# Mutating an antibody Fv against the pilin ComGD

The target was ComGD, a minor pilin of the competence type IV pilus of *Enterococcus*. The site addressed by the antibody Fv was a patch of strands and connecting loops bearing both aromatic and acidic side chains.

Target sequence: VLAFSAWKNELAVYQFFSQFEKRIYSTQKIAIVNQIQTGFYWNSEENQIIFHVPNPDKINWEVLDIPDEFTLKRHASITFAAGTGNESSLKAYQFYWEEKGQTITYQFQMGSGRYTKRIE

Starting Fv: VH: QVHLVQSGSELKKPGASVKVSCKASGYTNTRRLRKWVRQAPGQGLEWMGWIRRTRRQPAYAQGFTGRFVFSLDTSVDTAFLEISSLKTEDTGIYYCATIYKYPKAGTPLGGRLKEVWGRGTLVTVSS VL: QSVLTQPPSASGTPGQSVNISCSGSSSDKWLVLIYWYQQLPGTAPKLLIYRNDIRQSGVPDRFSGSKSDTSASLAISGLRSEDEADYYCATQDVRENVSLFGGGTKLTVL

Backbone model:
């Protein structure tokens, strides 16, 4: 029972990070291709990442819920500039996974909108 | 279905302390956010802050960073608000609230949100 | 500190429509997610609208929300006497990680 529950939680965690990385990429790409400002940030009211990707049909922000297994230690409002997709650096997202004792850090780079990922 | 049951009314003198409880029933999962809101008599709603199981430190709105302490006892699914050195201006109704979502994460719009509120705890501070 | 400004009161007659406005600072337009609450006399607040325009389950579709750059509006169509209540907008300024309520609007149904 405990082993099965731990396995399901671990899979959900990997799926979360896969989706997070995929949506960062697509959100930045839309800013470049469609020449509009995009971005993402943490909505603490619902514990989710909101990806602001303008939609002419209806105002629906794309959301990604953060698994309850994580403590979000660092967060920021990330903006991707229209056309270039660049964002100022010095911002990070840092997730602490208490059951594993691991910290997953997405460190955004100055002036590019790119990030490095570290697992410690 | 989730219900939040808050402790009963409190009558206190200035300088005393009070501890308001907010117990969740109907679920065993205590990972949810507990939001605290104050409403002074005849006044509007005032956001105080929140606590989550997975975040070791609660978050307090400005103005609530001193005498107000949030805590969570996961063994009994109960959140607490403790107010020390009570002042007459602390008089008011103290609400707790929580959220949950259906369906689960992974959709572009996220889950449908349901927010549940306790009935409130009246704290009266008078000489 | 950011402030959400609501008119202190609003009124209408049964069957009419009413709009309650909520204005904020001009600095964080695309980051502002507006939530709307109803508080009936003597009761706890109830969430009506979240993330600007999404109704919570069980809220009648005569309640709707909309948002522009720095302001938001709650519309109530087909006004009923039981809609007489206080209405609050709320938001989180993600840059300052601060949550706040507007001052509230007392809706009277005449």
């Amino acid at each position: 029972v405990l082993a099965f529950s731990a396995w399901k939680n671990e899979l959900a965690v990997y799926q979360f990070f896969s989706q997070f990385e995929k949506r960062i990429y697509s959100t930045q790409k839309i800013a470049i291709v469609n020449q509009i400002q995009t971005g993402f940030y943490w909505n603490s009211e619902e514990n989710q990442i909101i990806f602001h990707v303008p939609n002419p049909d209806k105002i629906n922000w794309e959301v990604l819920d953060i698994p309850d297994e994580f403590t979000l230690k660092r967060h920021a409002s990330i903006t991707f500039a229209a056309g270039t997709g660049n964002e100022s650096s010095l911002k990070a997202y840092q997730f602490y996974w208490e059951e594993k004792g691991q910290t997953i850090t997405y460190q955004f780079q100055m002036g590019s909108g790119r990030y490095t990922k570290r697992i410690e | 279905q989730v219900h939040l049951v808050q402790s009963g009314s409190e009558l206190k003198k200035p300088g005393a302390s009070v501890k308001v409880s907010c117990k969740a029933s109907g679920y065993t999962n205590t990972r949810r956010l507990r939001k605290w809101v104050r409403q002074a008599p005849g006044q509007g709603l005032e956001w105080m802050g929140w606590i989550r199981r997975t975040r070791r430190q609660p978050a307090y709105a400005q103005g609530f960073t001193g005498r107000f302490v949030f805590s969570l006892d996961t063994s009994v699914d109960t959140a607490f608000l403790e107010i020390s050195s009570l002042k007459t201006e602390d008089t008011g109704i103290y609400y707790c609230a929580t959220i949950y979502k259906y369906p689960k994460a992974g959709t572009p719009l996220g889950g449908r949100l349901k927010e549940v509120w306790g009935r409130g705890t009246l704290v009266t501070v008078s000489s | 500190q950011s402030v959400l400004t609501q008119p202190p009161s609003a009124s209408g007659t049964p069957g009419q429509s009413v709009n309650i406005s909520c204005s904020g600072s001009s600095s964080d337009k695309w980051l502002v997610l507006i939530y709307w609450y109803q508080q009936l006399p003597g009761t706890a607040p109830k969430l009506l609208i979240y993330r600007n325009d999404i109704r919570q389950s069980g809220v009648p579709d005569r309640f709707s929300g909309s948002k522009s750059d720095t302001s938001a509006s709650l519309a109530i169509s087909g006004l009923r006497s039981e809609d007489e209540a206080d209405y609050y907008c709320a938001t989180q300024d993600v840059r300052e990680n601060v949550s706040l309520f507007g001052g509230g609007t007392k809706l009277t149904v005449l």

Residues are numbered sequentially along each chain, not by an antibody scheme. All structures and binding effects were evaluated computationally rather than measured.

In the starting model, both chains made polar contacts with target Glu45 and Glu46. The heavy-chain complementarity-determining regions (CDRs) also reached target Asp65, Asp68 and Glu69, while the light-chain CDRs covered target Tyr41. Each mutant was built from, and compared with, the best design so far, called the baseline.

## Heavy-chain Ala105→Leu and light-chain Tyr35→Phe

With Ala105→Leu and Tyr35→Phe in place, the Fv was predicted to bind far more loosely. Light-chain Tyr35 in CDR-L1 had hydrogen-bonded to target Asn43 and Glu46, whereas heavy-chain Ala105 had no stable contact. The mutant could not be placed reliably on the target. Loss of the tyrosine hydroxyl was the likelier cause, although neither mutation was tested alone.

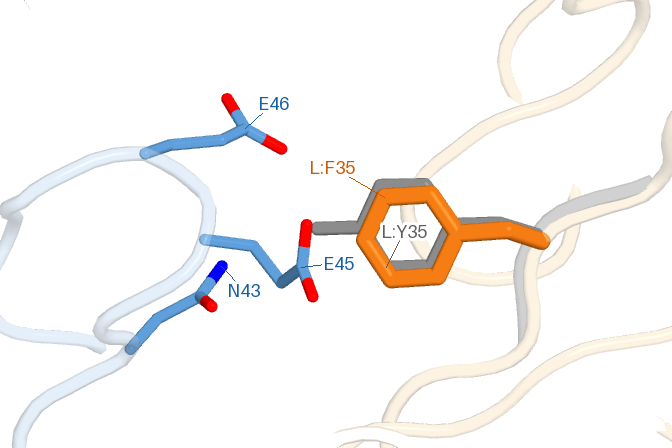
Light-chain Tyr35→Phe is overlaid on the baseline pose near target Asn43, Glu45 and Glu46, with the old side chain gray, the new one orange and target residues blue. Throughout, dashed lines are the polar contacts of just the one model drawn; a bond that most other predictions lack is treated as absent in the text.

## Heavy-chain Arg31→Asn and light-chain Ser99→Thr

Predicted affinity improved with Arg31→Asn and Ser99→Thr, and this mutant became the baseline. In CDR-H1, heavy-chain Asn31 gave up a salt bridge to target Glu69 and only grazed Asp68. In CDR-L3, light-chain Thr99 kept the hydrogen bond to target Glu45. Elsewhere, new hydrogen bonds reached the target backbone at Trp42 and Glu45, so the benefit may have been indirect.

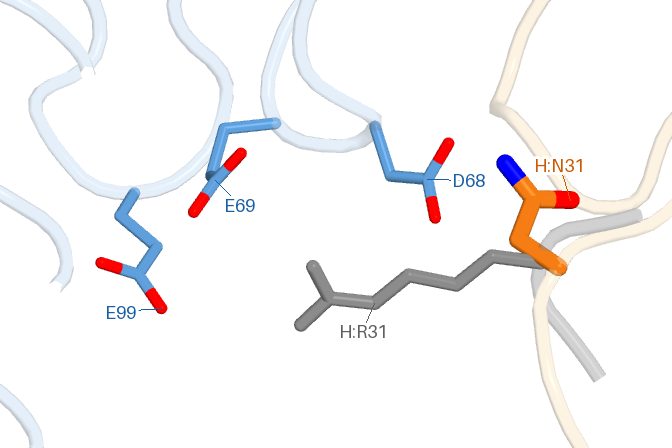
Heavy-chain Arg31→Asn is shown with target Asp68, Glu69 and Glu99.

## Heavy-chain Arg55→Gly

The computed verdict on Arg55→Gly was that it mattered little, and the baseline stood. This CDR-H2 arginine had only brushed target Thr71. The glycine backbone hydrogen-bonded to that residue, and heavy-chain Thr54 bonded to the backbone of target Asp68, but these additions brought no clear advantage.

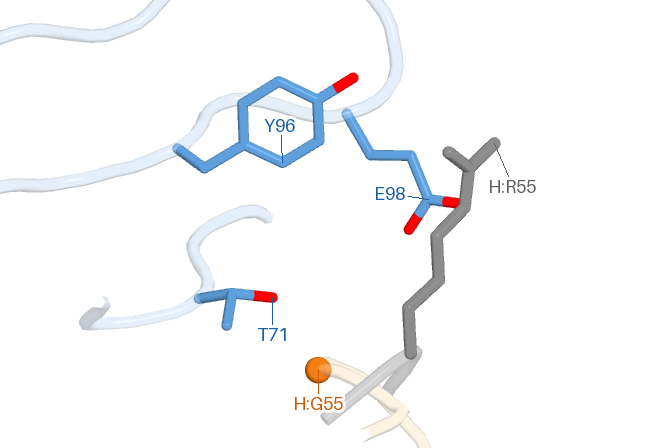
Heavy-chain Arg55→Gly is shown with target Thr71, Tyr96 and Glu98.

## Light-chain Val32→Gly

For predicted binding, Val32→Gly was beneficial, and it was carried forward. The CDR-L1 valine had made only glancing contact with target Tyr41 and Trp61. Once it was gone, the backbone of neighboring light-chain Leu33 hydrogen-bonded to target Tyr41. Glycine's small size and flexibility probably let the loop settle against this strand.

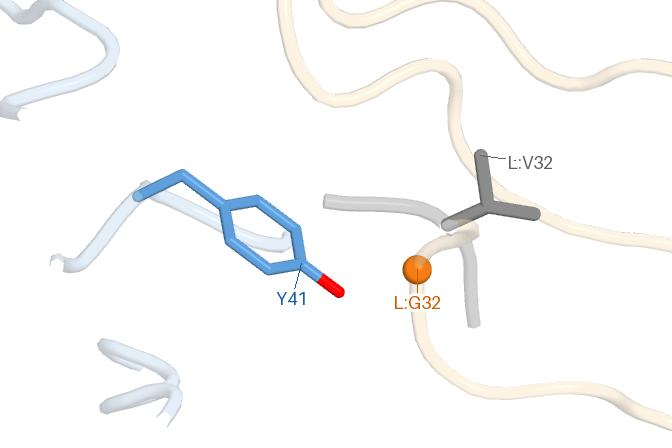
Light-chain Val32→Gly is shown beside target Tyr41.

## Heavy-chain Ile99→Tyr, Thr107→Asn and Gly110→Tyr with light-chain Leu33→Trp

Once these four mutations were introduced, the Fv was expected to bind much more loosely. In CDR-H3, heavy-chain Tyr99 and Tyr110 added hydrogen bonds to the target backbone at Glu46 and Ile59, while heavy-chain Asn107 found no lasting partner. Light-chain Trp33 still lay against target Ile50, but lost leucine's contact with Trp61 and its backbone bond to Tyr41. The Fv shifted, suggesting that the interface could not accommodate so much added bulk.

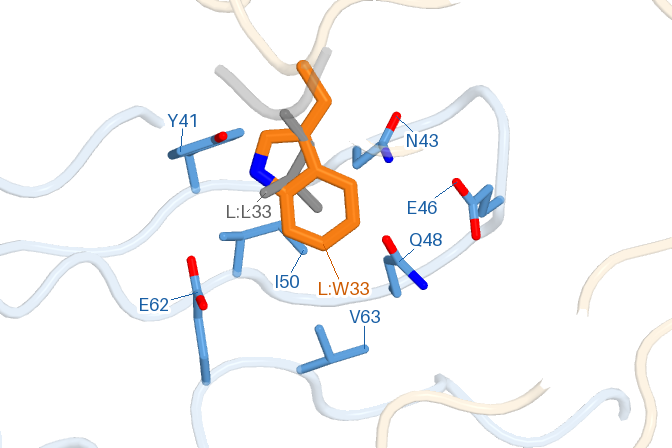
Light-chain Leu33→Trp is shown with target residues including Tyr41, Ile50, Glu62 and Val63.

## Heavy-chain Thr54→Lys, Lys101→Arg and Gly111→Ser with light-chain Gln92→Leu

Modelled affinity improved for this combination, and all four mutations entered the baseline. Heavy-chain Lys54 in CDR-H2 replaced marginal contacts with a salt bridge to target Glu99 and a backbone hydrogen bond to Thr71. In CDR-H3, heavy-chain Arg101 retained lysine's links to target Glu46 and Asp65, adding a salt bridge to Asp68 and hydrogen bonds to the backbone of Asn47 and Ile66. Arginine's broad guanidinium group can serve several acceptors at once, which plausibly suited these acidic loops.

Heavy-chain Ser111 added a side-chain hydrogen bond to target Asp65, and light-chain Leu92 traded contacts with target Asn43 and Ser44 for packing against Tyr41. No single mutation could be credited with the gain.

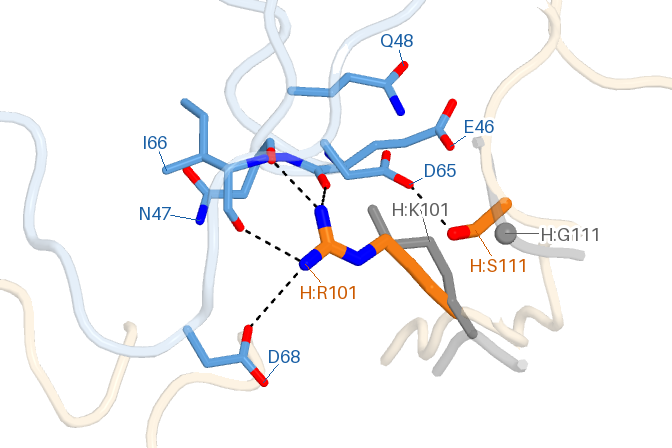
Heavy-chain Lys101→Arg and Gly111→Ser are shown with target residues including Glu46, Asn47, Asp65 and Asp68.

## Heavy-chain Arg55→Ser and Thr107→Trp with light-chain Gly32→Arg and Asn52→Leu

The calculation judged this set detrimental to binding. All four positions had been peripheral, and heavy-chain Ser55 remained so. Heavy-chain Trp107 now reached target Ala12, while light-chain Arg32 and Leu52 both met target Trp61. However, heavy-chain Leu109 and light-chain Arg51 lost their hold on that tryptophan. The new side chains may have displaced better contacts, and the favorable glycine was also gone.

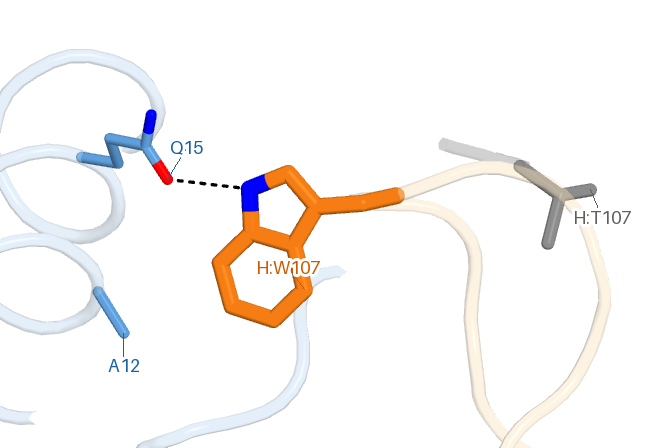
Heavy-chain Thr107→Trp is shown near target Ala12 and Gln15, with the baseline overlaid on the mutant's pose.

## Light-chain Trp30→Gly

For binding to ComGD, Trp30→Gly was predicted to be detrimental. Neither residue at this CDR-L1 position held a persistent contact by this stage, so direct interactions did not explain the result. Elsewhere, heavy-chain Arg52, Pro108 and Leu109 lost contacts with target Glu45, Glu62 and Trp61, respectively. The tryptophan may have supported the arrangement of the binding loops.

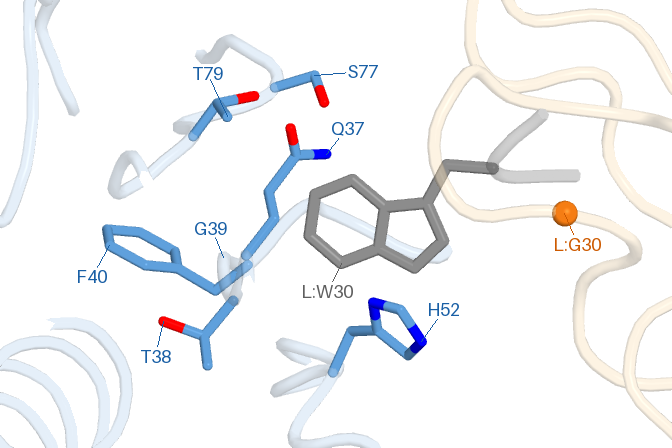
Light-chain Trp30→Gly is shown with target residues including Gly39, Phe40 and His52.

## Light-chain Leu33→Gln

With Leu33→Gln, the modelled Fv bound far more loosely. Glutamine preserved the backbone hydrogen bond to target Tyr41 and the packing against Ile50, but not the contact with Trp61. Heavy-chain Leu109 and light-chain Arg51 also parted from that tryptophan. A polar amide appeared to be a poor substitute for leucine in this hydrophobic cluster.

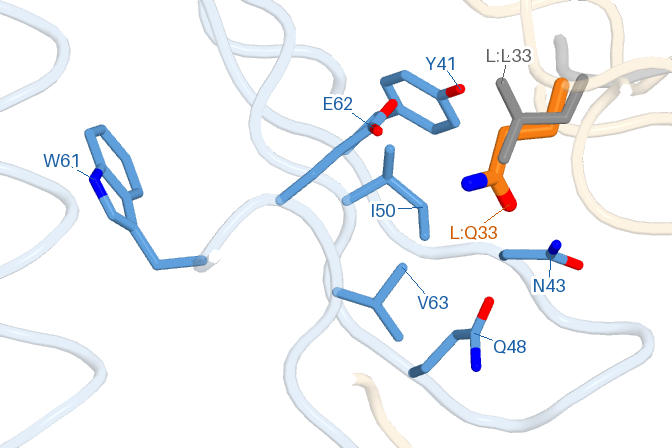
Light-chain Leu33→Gln is shown with target residues including Tyr41, Ile50 and Trp61.

## Heavy-chain Lys35→Glu and Arg101→Leu with light-chain Leu31→Ile and Ile54→Asn

Predicted affinity was severely compromised in this mutant, and no dependable complex emerged. Heavy-chain Lys35 had formed a salt bridge with target Glu45, and heavy-chain Arg101 with target Asp65 and Asp68. The two light-chain residues had scarcely met the target. Removing two positive charges and adding a negative one opposite an acidic surface was the probable cause.

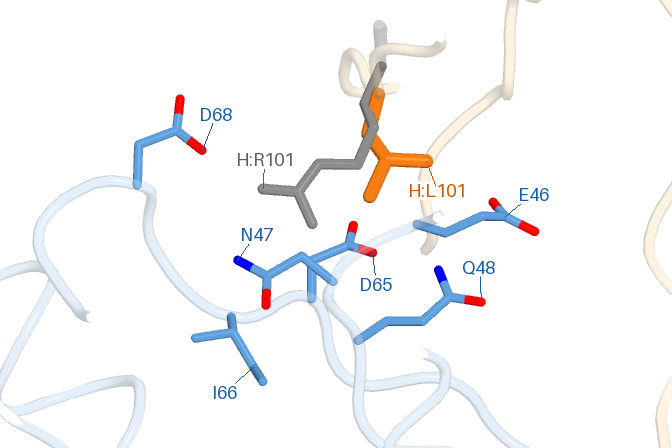
Heavy-chain Arg101→Leu is overlaid on the baseline pose near target Glu46, Asp65 and Asp68.

## Heavy-chain Thr30→Arg, Leu109→Gly and Leu113→Pro with light-chain Trp30→Gly

The computed verdict on these mutations was strongly unfavorable. In CDR-H3, heavy-chain Gly109 lost leucine's packing against target Ile59 and Trp61, and heavy-chain Pro113 hardly reached target Glu46. Heavy-chain Arg30, like threonine, only skimmed target Asp68. The Fv shifted and shed several contacts with target Glu45. Lost packing probably contributed, although the light-chain mutation had already been unfavorable alone.

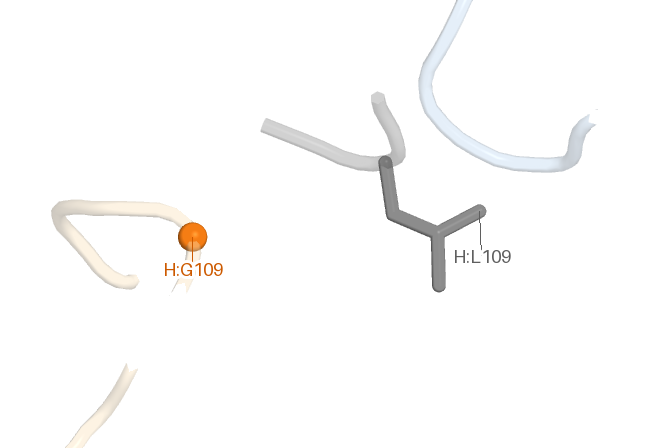
Heavy-chain Leu109→Gly is shown with the baseline overlaid on the mutant's pose and no target residue near enough to draw.

## Heavy-chain Leu113→Pro

For predicted binding, Leu113→Pro alone was highly detrimental. Leucine had rested against target Glu46, which proline only grazed, and heavy-chain Arg52 and Pro108 lost contacts with target Glu45 and Glu62. Proline restricts the backbone and lacks an amide hydrogen, so it may also have distorted CDR-H3. This mutation could explain much of the preceding mutant's decline.

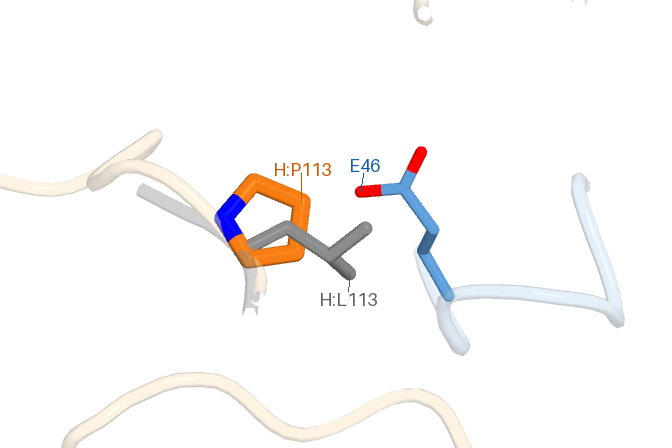
Heavy-chain Leu113→Pro is shown beside target Glu46.

## Heavy-chain Lys35→His and Gly110→Leu with light-chain Leu92→Tyr and Val94→Met

Carrying these mutations, the Fv was predicted to bind much more weakly. Its position on the target was uncertain, leaving only the old contacts to interpret. Histidine, being mostly uncharged, would poorly replace the salt bridge from heavy-chain Lys35 to target Glu45. Larger residues may also have crowded target Tyr41, where light-chain Leu92 and Val94 had packed, or target Val63 and Asp65, beside heavy-chain Gly110.

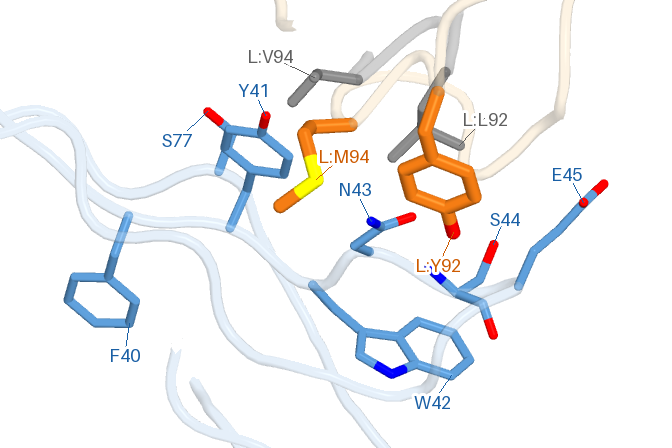
Light-chain Leu92→Tyr and Val94→Met are overlaid on the baseline pose near target Tyr41, Trp42 and Asn43.

## Light-chain Leu31→Ile and Asn97→Arg

Computed affinity fell sharply with Leu31→Ile and Asn97→Arg. Light-chain Ile31 gained a backbone hydrogen bond to target Tyr41. In CDR-L3, however, light-chain Arg97 kept only asparagine's contact with target His75, losing the packing against Trp42 and the hydrogen bond to Ser44. Several heavy-chain contacts with target Ser44 and Glu45 also disappeared. Arginine may have been too long here, although its effect was not isolated.

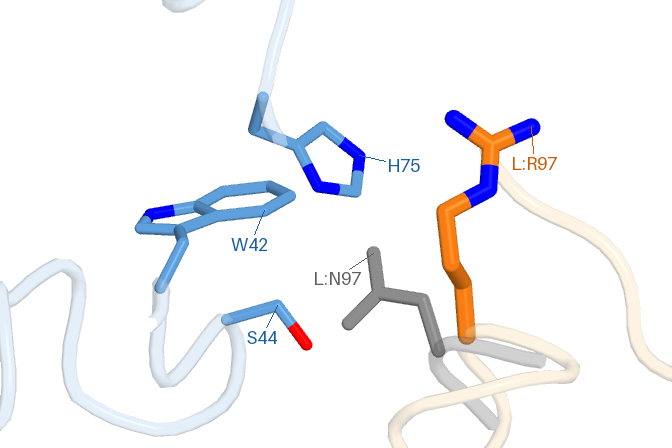
Light-chain Asn97→Arg is shown with target Trp42, Ser44 and His75.

## Heavy-chain Arg101→Glu and Leu109→Glu with light-chain Arg51→Phe and Leu92→Phe

The calculation rated this mutant very detrimental to binding and gave no trustworthy placement. Heavy-chain Glu101 would face target Asp65 and Asp68 with a like charge, and heavy-chain Glu109 would bring charge to hydrophobic target Ile59 and Trp61. Light-chain Phe51 in CDR-L2 could not keep arginine's salt bridge to target Glu46, while light-chain Phe92 would add bulk beside target Tyr41. Any of these could have contributed.

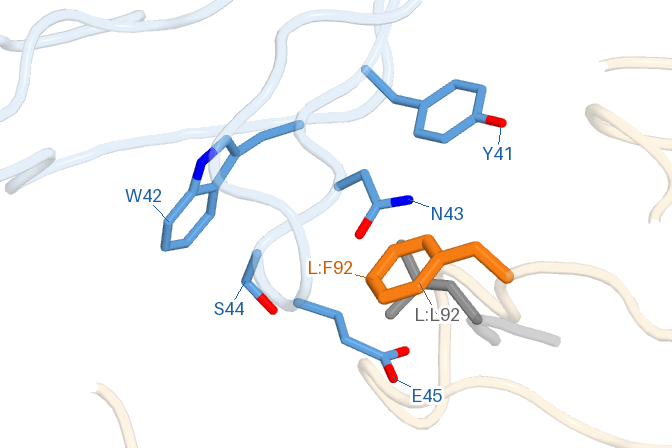
Light-chain Leu92→Phe is shown with target residues Tyr41 through Glu45.

## Heavy-chain Lys54→Asn and Arg101→Tyr with light-chain Trp30→Thr and Tyr35→Arg

For modelled binding, this combination was severely detrimental, and no reliable complex was obtained. The heavy-chain mutations removed the charges that had paired with target Glu99, Asp65 and Asp68. The light-chain mutations removed the possibly structural tryptophan and the tyrosine bonded to target Asn43 and Glu46. The new arginine apparently could not compensate.

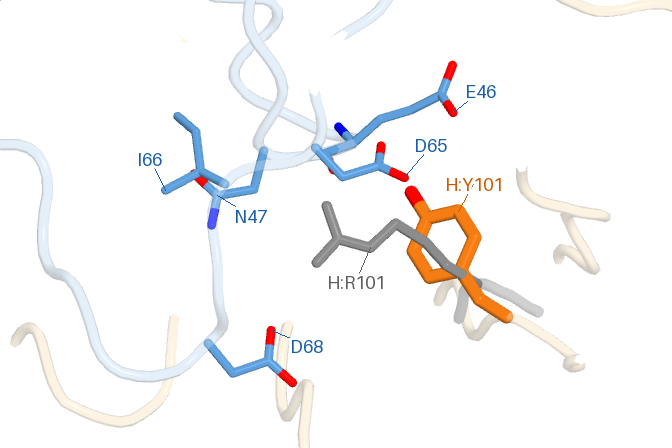
Heavy-chain Arg101→Tyr is overlaid on the baseline pose near target Glu46, Asp65 and Asp68.

## The resulting Fv and the preferences of ComGD

The best design combined heavy-chain Arg31→Asn, Thr54→Lys, Lys101→Arg and Gly111→Ser with light-chain Val32→Gly, Gln92→Leu and Ser99→Thr. Its predicted binding was far better than that of the starting Fv, and its interface was modelled with confidence.

Final Fv: VH: QVHLVQSGSELKKPGASVKVSCKASGYTNTNRLRKWVRQAPGQGLEWMGWIRRKRRQPAYAQGFTGRFVFSLDTSVDTAFLEISSLKTEDTGIYYCATIYRYPKAGTPLGSRLKEVWGRGTLVTVSS VL: QSVLTQPPSASGTPGQSVNISCSGSSSDKWLGLIYWYQQLPGTAPKLLIYRNDIRQSGVPDRFSGSKSDTSASLAISGLRSEDEADYYCATLDVRENVTLFGGGTKLTVL

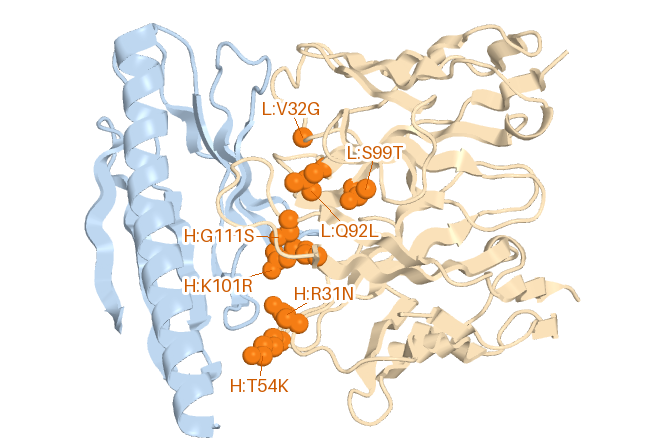
The whole complex is shown with the target pale blue, the Fv pale orange and side chains that differ from the start as orange spheres.

The predictions favored positive charges and hydrogen-bond donors placed precisely against the target's acidic residues. Heavy-chain Lys35 and light-chain Thr99 served target Glu45, while light-chain Tyr35 and Arg51 served target Glu46. Heavy-chain Arg101 and Ser111 engaged the region around target Asp65, and heavy-chain Lys54 reached target Glu99. Support for these choices came from contacts and combined mutations, as it did for heavy-chain Leu109 on target Trp61, light-chain Leu92 and Val94 on target Tyr41, and the compact, polar light-chain Asn97 beside target Ser44.

Single mutations gave the clearest preferences: glycine at light-chain 32, tryptophan at light-chain 30, and leucine at both light-chain 33 and heavy-chain 113. The predictions disfavored proline at heavy-chain 113, a polar side chain at light-chain 33, and combinations that removed or reversed the central positive charges or crowded the interface with bulky residues. Overall, they favored medium-sized aliphatic side chains on the aromatic patch, and new contacts that left the network around target Glu45, Glu46 and Trp61 intact.